Target, dynein light chain from Bilateria: MAASRKAIHYYPLIRHADLCEETKHECVEIIVASCEKFPSNHEAAAKQIKETLDKRCGPSWHCVVGETFALEISYETKNIIYMFLNSNLGVCAWKCS

Starting binder, a nanobody (VHH) of 119 residues: EVQLVESGGGLVKPGGSLRLSCAASGFPFEDYSMAWFRQAPGKEREFVSKIDIFEDTTYADSVKGRFTISRDNAKNSLYLQMNSLRAEDTAVYYCARTSYGYYGEELIWGQGTLVTVSS

A model of the two together, with the target as the first chain:
Amino acid sequence: MAASRKAIHYYPLIRHADLCEETKHECVEIIVASCEKFPSNHEAAAKQIKETLDKRCGPSWHCVVGETFALEISYETKNIIYMFLNSNLGVCAWKCS
Amino acid sequence: EVQLVESGGGLVKPGGSLRLSCAASGFPFEDYSMAWFRQAPGKEREFVSKIDIFEDTTYADSVKGRFTISRDNAKNSLYLQMNSLRAEDTAVYYCARTSYGYYGEELIWGQGTLVTVSS
């Protein structure tokens, strides 16, 4: 991160992650970059996150982006991340066939 | 071990051009955002440009239109094309890997390459 970056600066906070180490950093990078690209279009951010994860980490990923949601799902072990950006934007991504 | 090695610095006259390179090793280069920073004598290190994993780019206002960041994931290399150079561009230029960890932004730096712009 640049010391003087002036664009939207997202502050990520991981709430829950069940991922291998290499996948974890990649997921965080994909999530942050996508939300920075579509700061006002959460659907577009979710679509890019899901599609990028499918391409880089194999299908089938799912993604929800929003300020308020409740979620109960089944997922493949070692394939879920739930994080917040700027303390208010929630992102949950998970893999499930 | 993560290593970033910059090259391509040198002496150039105002209005000239240089192309900086950064060779990366020790990590999956394509999975990380990469950036250039610079530090002029007696000043704080400042942001120059960033390119993310989707190849979307960001530039400091002072270099927009003159500098172009790019990456070659097949060669694990980051580039900075610097055109229309000015005396105020004189600095040590650093390649950086940027990422986010559990406790915020994390940066790893190279050793730097010197760019001198003088008449």
């Amino acid at each position: 991160m640049a010391a003087s970056r002036k664009a939207i600066h997202y502050y990520p906070l991981i709430r829950h992650a069940d991922l291998c180490e290499e996948t974890k950093h990649e997921c965080v990078e994909i999530i942050v970059a996508s939300c920075e690209k579509f700061p006002s279009n959460h659907e577009a951010a979710a679509k890019q996150i899901k599609e990028t994860l499918d391409k880089r980490c194999g299908p089938s990923w799912h993604c929800v982006v929003g300020e308020t949601f409740a979620l109960e799902i089944s997922y493949e072990t070692k394939n879920i991340i739930y994080m917040f950006l700027n303390s208010n934007l929630g992102v949950c991504a998970w893999k499930c066939s | 071990e993560v290593q970033l090695v910059e090259s391509g610095g040198g002496l150039v006259k105002p209005g000239g051009s240089l192309r900086l390179s950064c060779a990366a090793s020790g990590f999956p280069f394509e999975d990380y955002s990469m950036a250039w920073f610079r530090q002029a004598p007696g000043k704080e290190r400042e942001f120059v440009s960033k390119i993310d994993i989707f190849e979307d780019t960001t530039y400091a206002d002072s270099v927009k239109g003159r500098f172009t960041i790019s990456r070659d994931n097949a060669k694990n290399s980051l580039y900075l094309q610097m055109n229309s150079l000015r005396a105020e561009d004189t600095a040590v230029y650093y390649c950086a890997r940027t990422s986010y960890g559990y406790y915020g932004e994390e940066l790893i730096w190279g050793q730097g390459t010197l760019v001198t712009v003088s008449s």

The site covered a helical stretch of the target from Lys24 to Lys37, the nearby helical residues Gln48, Thr52 and Arg56, and a loop and strand running from Ile8 to Ile14. Numbering is sequential along each chain and follows no antibody scheme. All structures and changes in binding were predicted, not measured.

In the starting binder's CDR1, Asp31 formed a salt bridge with target Arg56, Tyr32 lay against His25, and Ser33 hydrogen-bonded to Glu29. In CDR2, Asp52, Ile53 and Phe54 covered the surface around target Ile30 and Ala33, while Asp56 paired with Lys37. In CDR3, Tyr100 rested on target Pro12, Val28 and Val32, and Tyr102 on Ile14.

## Design 1: L107Y

With L107Y in the binder's CDR3, the complex was predicted to be about as stable as before. Leu107 had no consistent contact, and the tyrosine only grazed target Arg5, while binder Tyr102 lost its packing against Ile14. The starting design remained the running best.

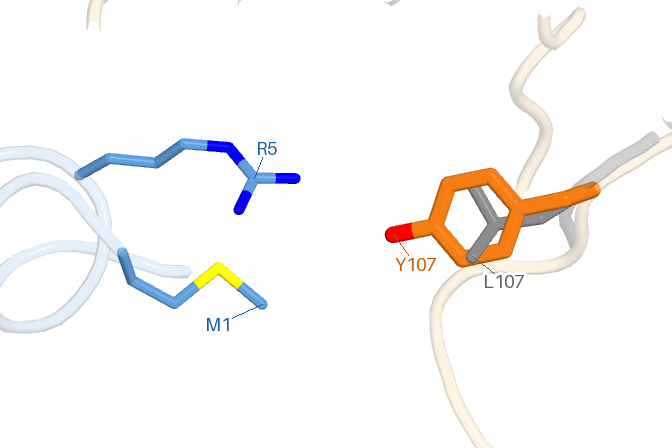
L107Y near target Met1 and Arg5, with the old side chain gray, the new one orange and target residues blue. Here and below, any dashes link polar atoms that lie close in one sampled model; the text counts only contacts that most of the models share.

## Design 2: I53P

After I53P in CDR2, the complex was expected to form far less readily. Ile53 had rested against target Glu29 and Ile30, and the variant could not be placed reliably. Proline probably removed useful nonpolar surface and may also have distorted the loop.

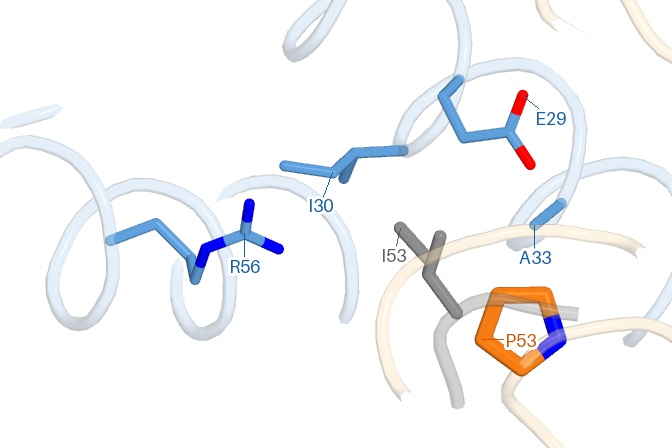
I53P with target Glu29, Ile30, Ala33 and Arg56.

## Design 3: Y102I

Predicted binding strength for the Y102I variant seemed level with the running best. The binder shifted, and this CDR3 position gave up its contact with target Ile14 without finding another. The tyrosine's packing therefore looked dispensable, though the replacement was not kept.

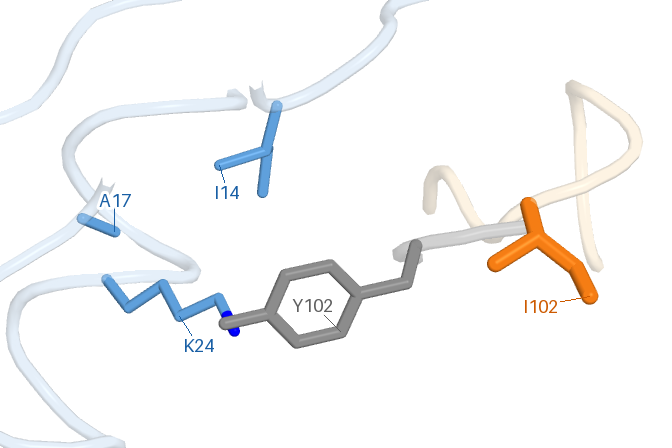
Y102I with target Ile14, Ala17 and Lys24.

## Design 4: I53P/Y100L

I53P/Y100L was modeled here, and it appeared to impair binding severely. The original side chains had covered target Glu29 and Ile30 from CDR2, and Pro12, Val28 and Val32 from CDR3. No dependable arrangement emerged for the variant. Since I53P had been very damaging alone, the leucine's effect could not be read.

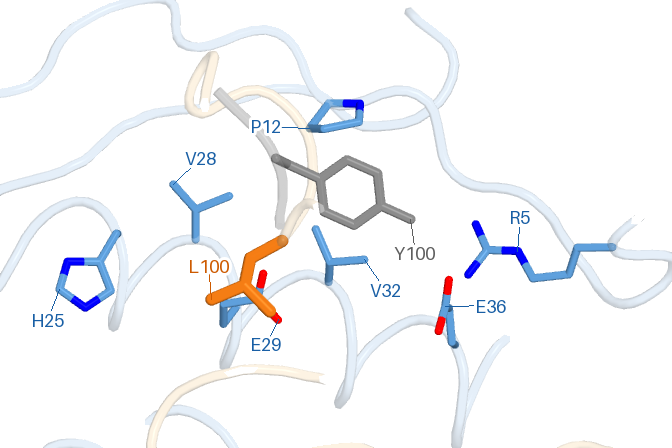
Y100L, with the variant laid onto the earlier design's pose, near target Pro12, Val28 and Val32.

## Design 5: Y102F/L107P

Once the binder acquired Y102F/L107P, the computed stability of the complex was about unchanged. In a shifted pose, binder position 102 traded packing against target Ile14 for a light touch on His25, and Pro107 just reached target Ser4. Neither CDR3 replacement was carried forward.

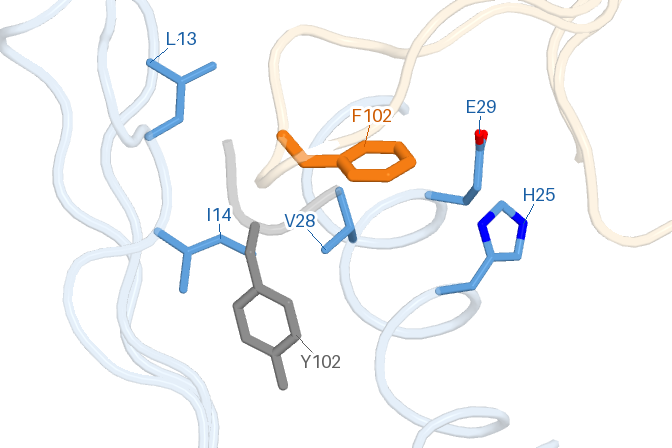
Y102F, with the old binder laid onto the new pose, near target Ile14 and His25.

## Design 6: Y32W/F54V

With Y32W/F54V, the complex was predicted to form much less readily. Binder Tyr32 had leaned on target His25, and Phe54 had spanned Ala33, Gln48 and Thr52. Valine may have been too short for that patch, or tryptophan too bulky beside His25, but the variant's placement was too uncertain to tell.

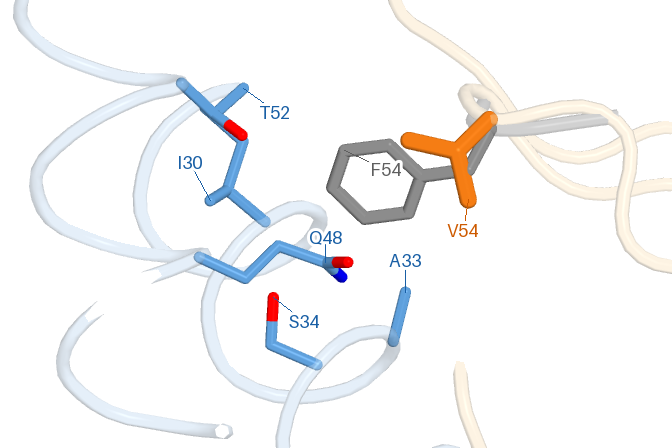
F54V, with the variant laid onto the earlier design's pose, near target Ala33, Gln48 and Thr52.

## Design 7: D56T

Computed binding for the D56T variant seemed on a par with the running best, which was retained. Asp56 in CDR2 had packed against target Lys37 and formed a salt bridge with it, whereas threonine scarcely reached it. The bridge may have been worth little, as is common when water competes for both charges.

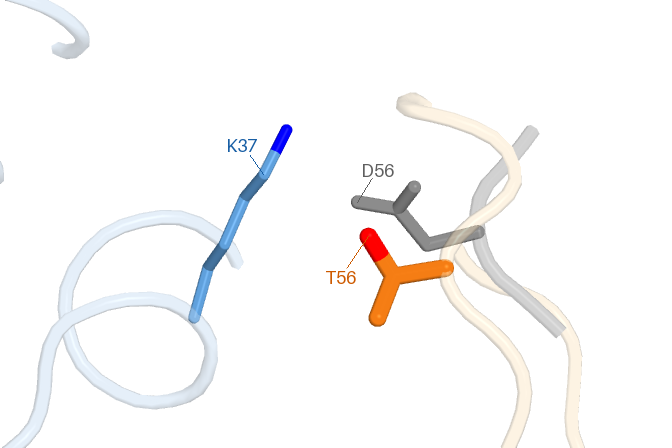
D56T beside target Lys37.

## Design 8: F54Y/Y100Q

Modeling F54Y/Y100Q indicated a large loss of binding, and it left the new contacts unresolved. One replacement added a hydroxyl to the ring that had met target Ala33, Gln48 and Thr52. The other substituted a polar amide for the ring over target Pro12, Val28 and Val32. Either could have disturbed nonpolar packing.

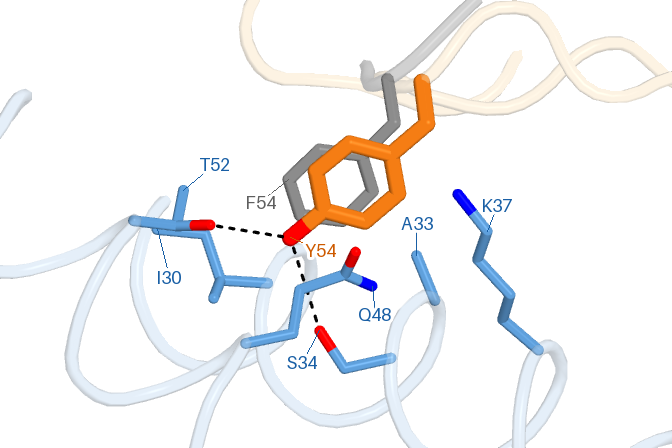
F54Y with target Ile30, Ala33, Gln48 and Thr52.

## Design 9: Y32K/S33G

With Y32K/S33G in CDR1, the complex was predicted to be less stable. The pair removed the ring against target His25 and the hydroxyl bonded to target Glu29. Either loss, or glycine's added flexibility, might have been responsible, but there was no trustworthy pose to check.

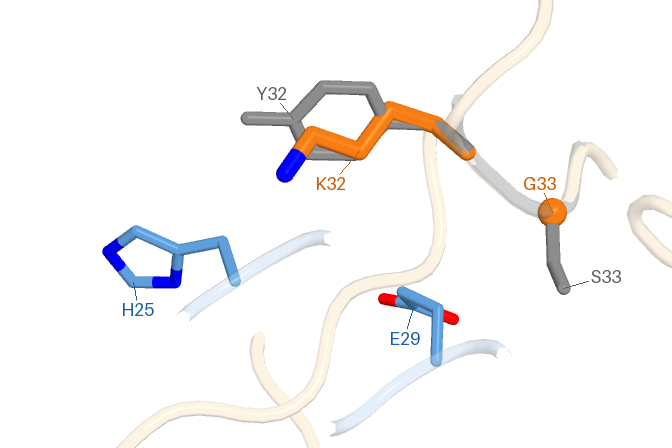
Y32K/S33G with target His25 and Glu29.

## Design 10: S33T

After the binder underwent S33T, its complex was expected to form more readily. Threonine kept the hydrogen bond to target Glu29, and its extra methyl group may have steadied CDR1. The pose shifted, bringing framework Phe37 against target Ser4. Binder Tyr100 exchanged target Val32 for His25, and Tyr102 left Ile14. These mixed changes did not clearly explain the gain. This design became the running best.

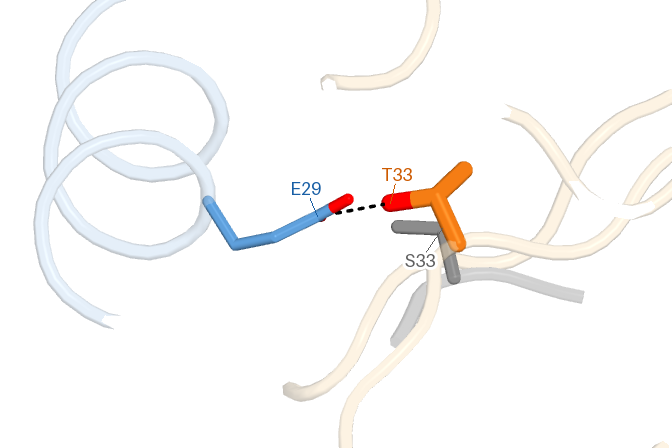
S33T beside target Glu29.

## Design 11: D31T/Y102D

Predicted binding strength for the D31T/Y102D variant seemed higher than for the running best. Binder Asp31 had bridged to target Arg56 but also sat near the similarly charged Glu26. Thr31 gave up both the bridge and the repulsion, packed against Glu26, and added a hydrogen bond to target His25 beside the existing backbone bond.

In CDR3, Tyr102 had by then only skimmed target Arg5, Tyr10 and Pro12, whereas Asp102 formed a salt bridge with Lys24. As the binder moved, Thr33 gained a backbone hydrogen bond to target Glu29. Better charge matching at either position may have helped, and both replacements were carried forward.

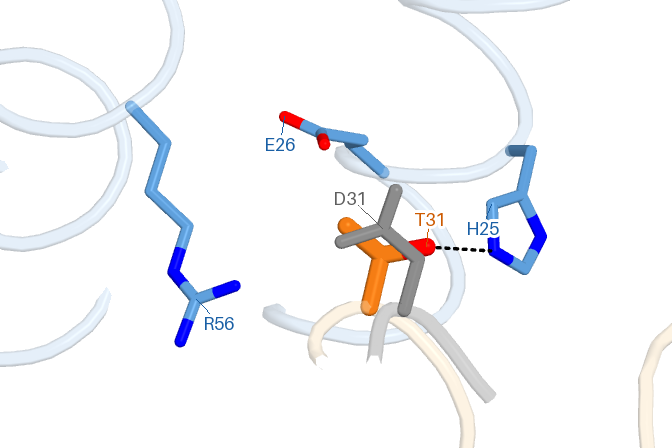
D31T with target His25, Glu26 and Arg56.

## Design 12: E30Q/Y100S

E30Q/Y100S appeared, when modeled, to impair binding and was set aside. In CDR1, Gln30 turned a faint contact with target Arg56 into a backbone hydrogen bond. Binder Ser100 hydrogen-bonded to target Glu29 and met Val28 and Val32, but lacked the tyrosine's reach to Ile8 and Pro12. The pose shifted, and binder Asp102 lost its bridge to Lys24. The losses apparently outweighed the new polar contacts.

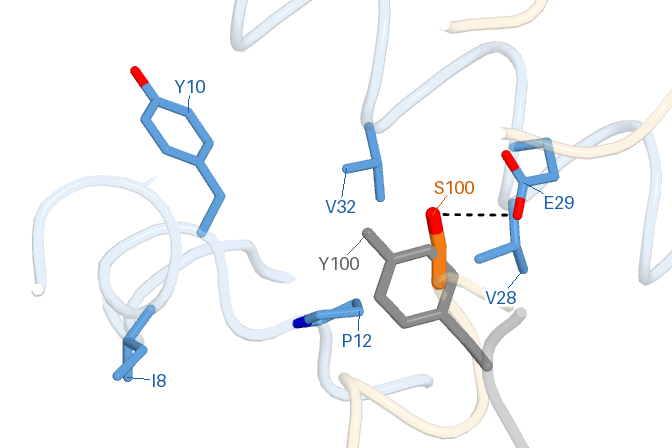
Y100S with target Ile8, Pro12, Val28, Glu29 and Val32.

## Design 13: T58Y/E105Y

Once the binder acquired T58Y/E105Y, the complex was computed to be more stable. In CDR2, Thr58 had lacked a regular partner, while Tyr58 lay against target Glu36. In CDR3, Glu105 had only brushed target Arg5, Ala7 and Ile8, while Tyr105 packed against Ile8 and Tyr10, a surface that plausibly suited a ring better than a charge.

In the adjusted pose, binder Asp102 made a backbone-to-backbone hydrogen bond with target Ile14, and Tyr100 both packed against and hydrogen-bonded to Glu29. Binder Asp52 was relieved of the nearby negative charge of Glu36, although Thr31 lost its packing against Glu26. The pair joined the running best.

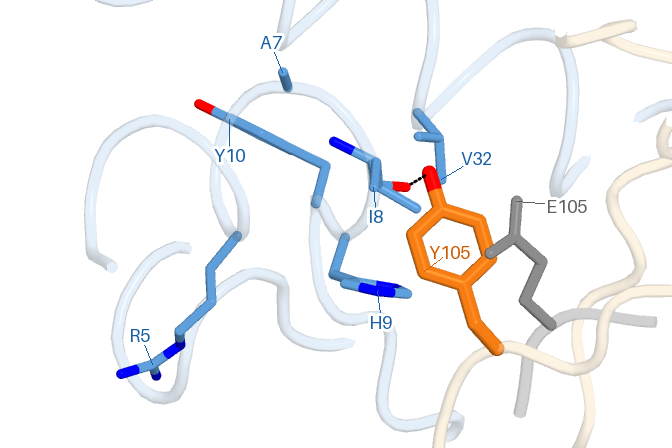
E105Y with target Arg5, Ala7, Ile8, His9 and Tyr10.

## Design 14: G101I/L107Y

With G101I/L107Y in CDR3, the complex was predicted to form more readily, and both replacements were kept. Gly101 had grazed target Ile14, and Ile101 did little more, lightly touching Pro12 as well. Where Leu107 had been unengaged, Tyr107 packed against target His9 and hydrogen-bonded to it. Binder Lys50 and Thr98 also gained hydrogen bonds to His9, and Lys50 to the Ile8 backbone. Binder Phe47 and Tyr58 lost their packing against target Ala7 and Glu36, respectively, and Tyr100 its bond to Glu29.

L107Y had made no clear difference in design 1. The intervening shifts may have brought His9 within reach, though a contribution from Ile101 could not be excluded.

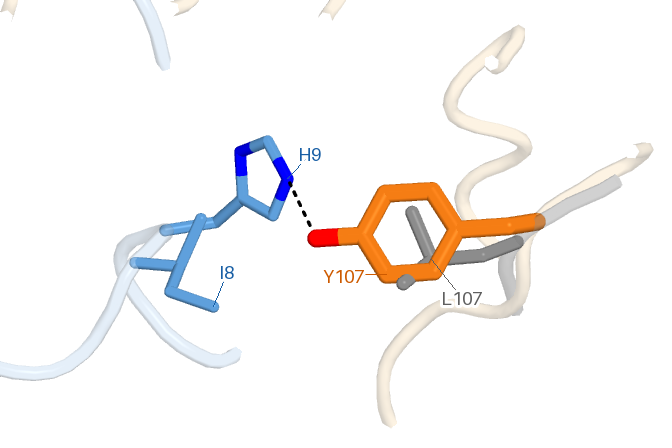
L107Y with target Ile8 and His9.

## Design 15: Y58I/Y107Q

Computed binding strength for the Y58I/Y107Q variant seemed far lower than for the running best. Binder Ile58 lost only marginal contacts with target Glu36 and Lys37. Gln107 lost both the packing and the hydrogen bond at target His9, and binder Tyr103 lost its backbone bond to Tyr11. Position 107 looked the likelier cause, although it was not tested alone.

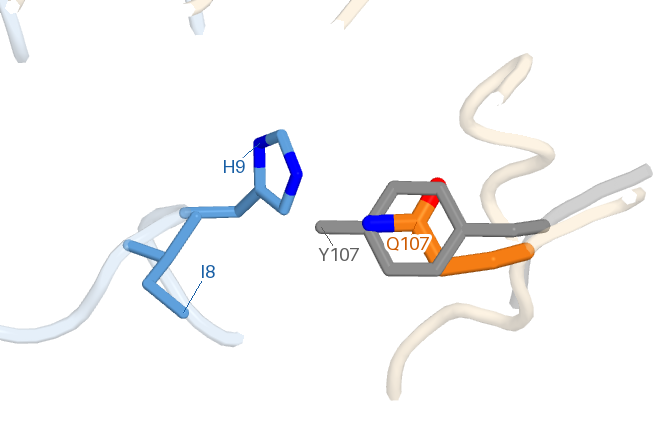
Y107Q with target Ile8 and His9.

## Design 16: D56Q

The modeled replacement was D56Q, and it appeared to leave binding essentially unaffected. Glutamine gave up the salt bridge and hardly met target Lys37, while binder Thr98 lost its hydrogen bond to His9. As with D56T, the bridge seemed expendable. The running best stayed as it was.

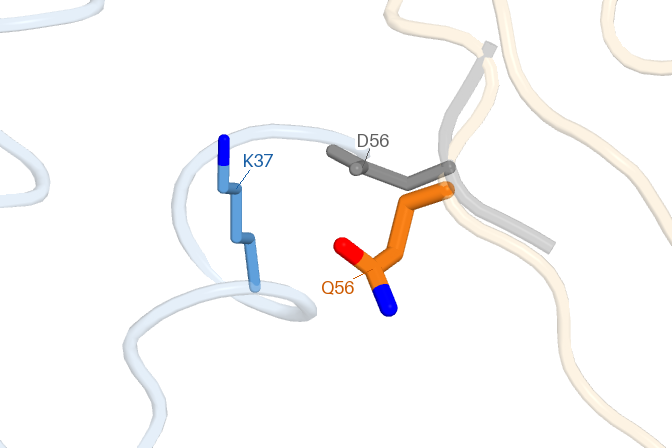
D56Q beside target Lys37.

## Design 17: D52Y/D56Q

With D52Y/D56Q in CDR2, the complex was predicted to be far less stable. Binder Asp52 had rested on target Ala33, and Tyr52 reached Glu36 too. Gln56 exchanged the Lys37 bridge for a hydrogen bond to the Ala33 backbone. Because D56Q alone had been tolerated, the damage pointed to Tyr52, by itself or in combination. The contacts did not explain the loss, though crowding against the helix was a possibility.

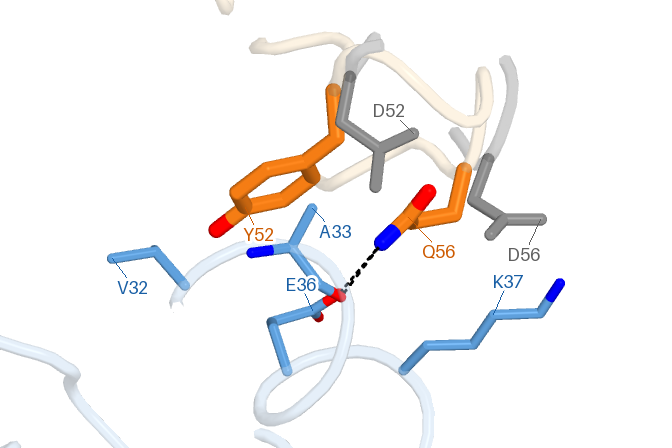
D52Y/D56Q with target Val32, Ala33, Glu36 and Lys37.

## The overall best

Design 14 was the overall best. It carried D31T/S33T/T58Y/G101I/Y102D/E105Y/L107Y, had a confidently modeled interface, and was predicted to bind far better than the start.

Final sequence: EVQLVESGGGLVKPGGSLRLSCAASGFPFETYTMAWFRQAPGKEREFVSKIDIFEDTYYADSVKGRFTISRDNAKNSLYLQMNSLRAEDTAVYYCARTSYIDYGYEYIWGQGTLVTVSS

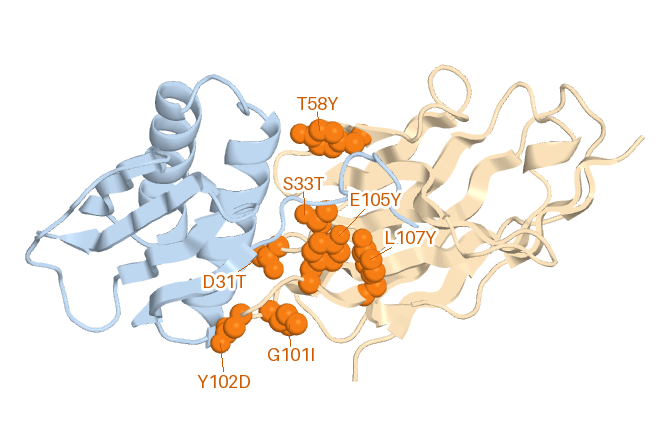
The whole final complex, with the target pale blue, the binder pale orange and side chains that differ from the start as orange spheres.

## What the predictions favored

Along the target's helices, the predictions favored nonpolar packing from binder Ile53 and Phe54 around Ile30 and Ala33, with a compact residue at binder position 52. In CDR1 they favored threonine at 33, bonded to target Glu29, the only gain traced to a single replacement. The preferred designs also set a neutral, hydrogen-bonding Thr31 and an aromatic Tyr32 against target His25.

Along the target's loop and strand, they favored aromatic CDR3 side chains, with Tyr100 reaching from His9 and Pro12 across to Val28, Glu29 and Val32, and Tyr105 and Tyr107 gathered at His9. Binder Asp102 supplied a negative charge for target Lys24, and the backbone of binder residues 102 to 104 hydrogen-bonded to target Ile14, Tyr11 and Pro12. Framework Phe37 and Phe47 covered target Ile8, while binder Lys50 linked the loop to Glu36. Most of these preferences were inferred from paired replacements or from contacts alone.

The predictions argued against proline at binder position 53 and a bulky ring at 52. With less certainty, they also disfavored replacing the aromatic residues at 32, 54 and 100, or Tyr107 once it had engaged His9. Position 56 was permissive, tolerating both threonine and glutamine despite the loss of its salt bridge.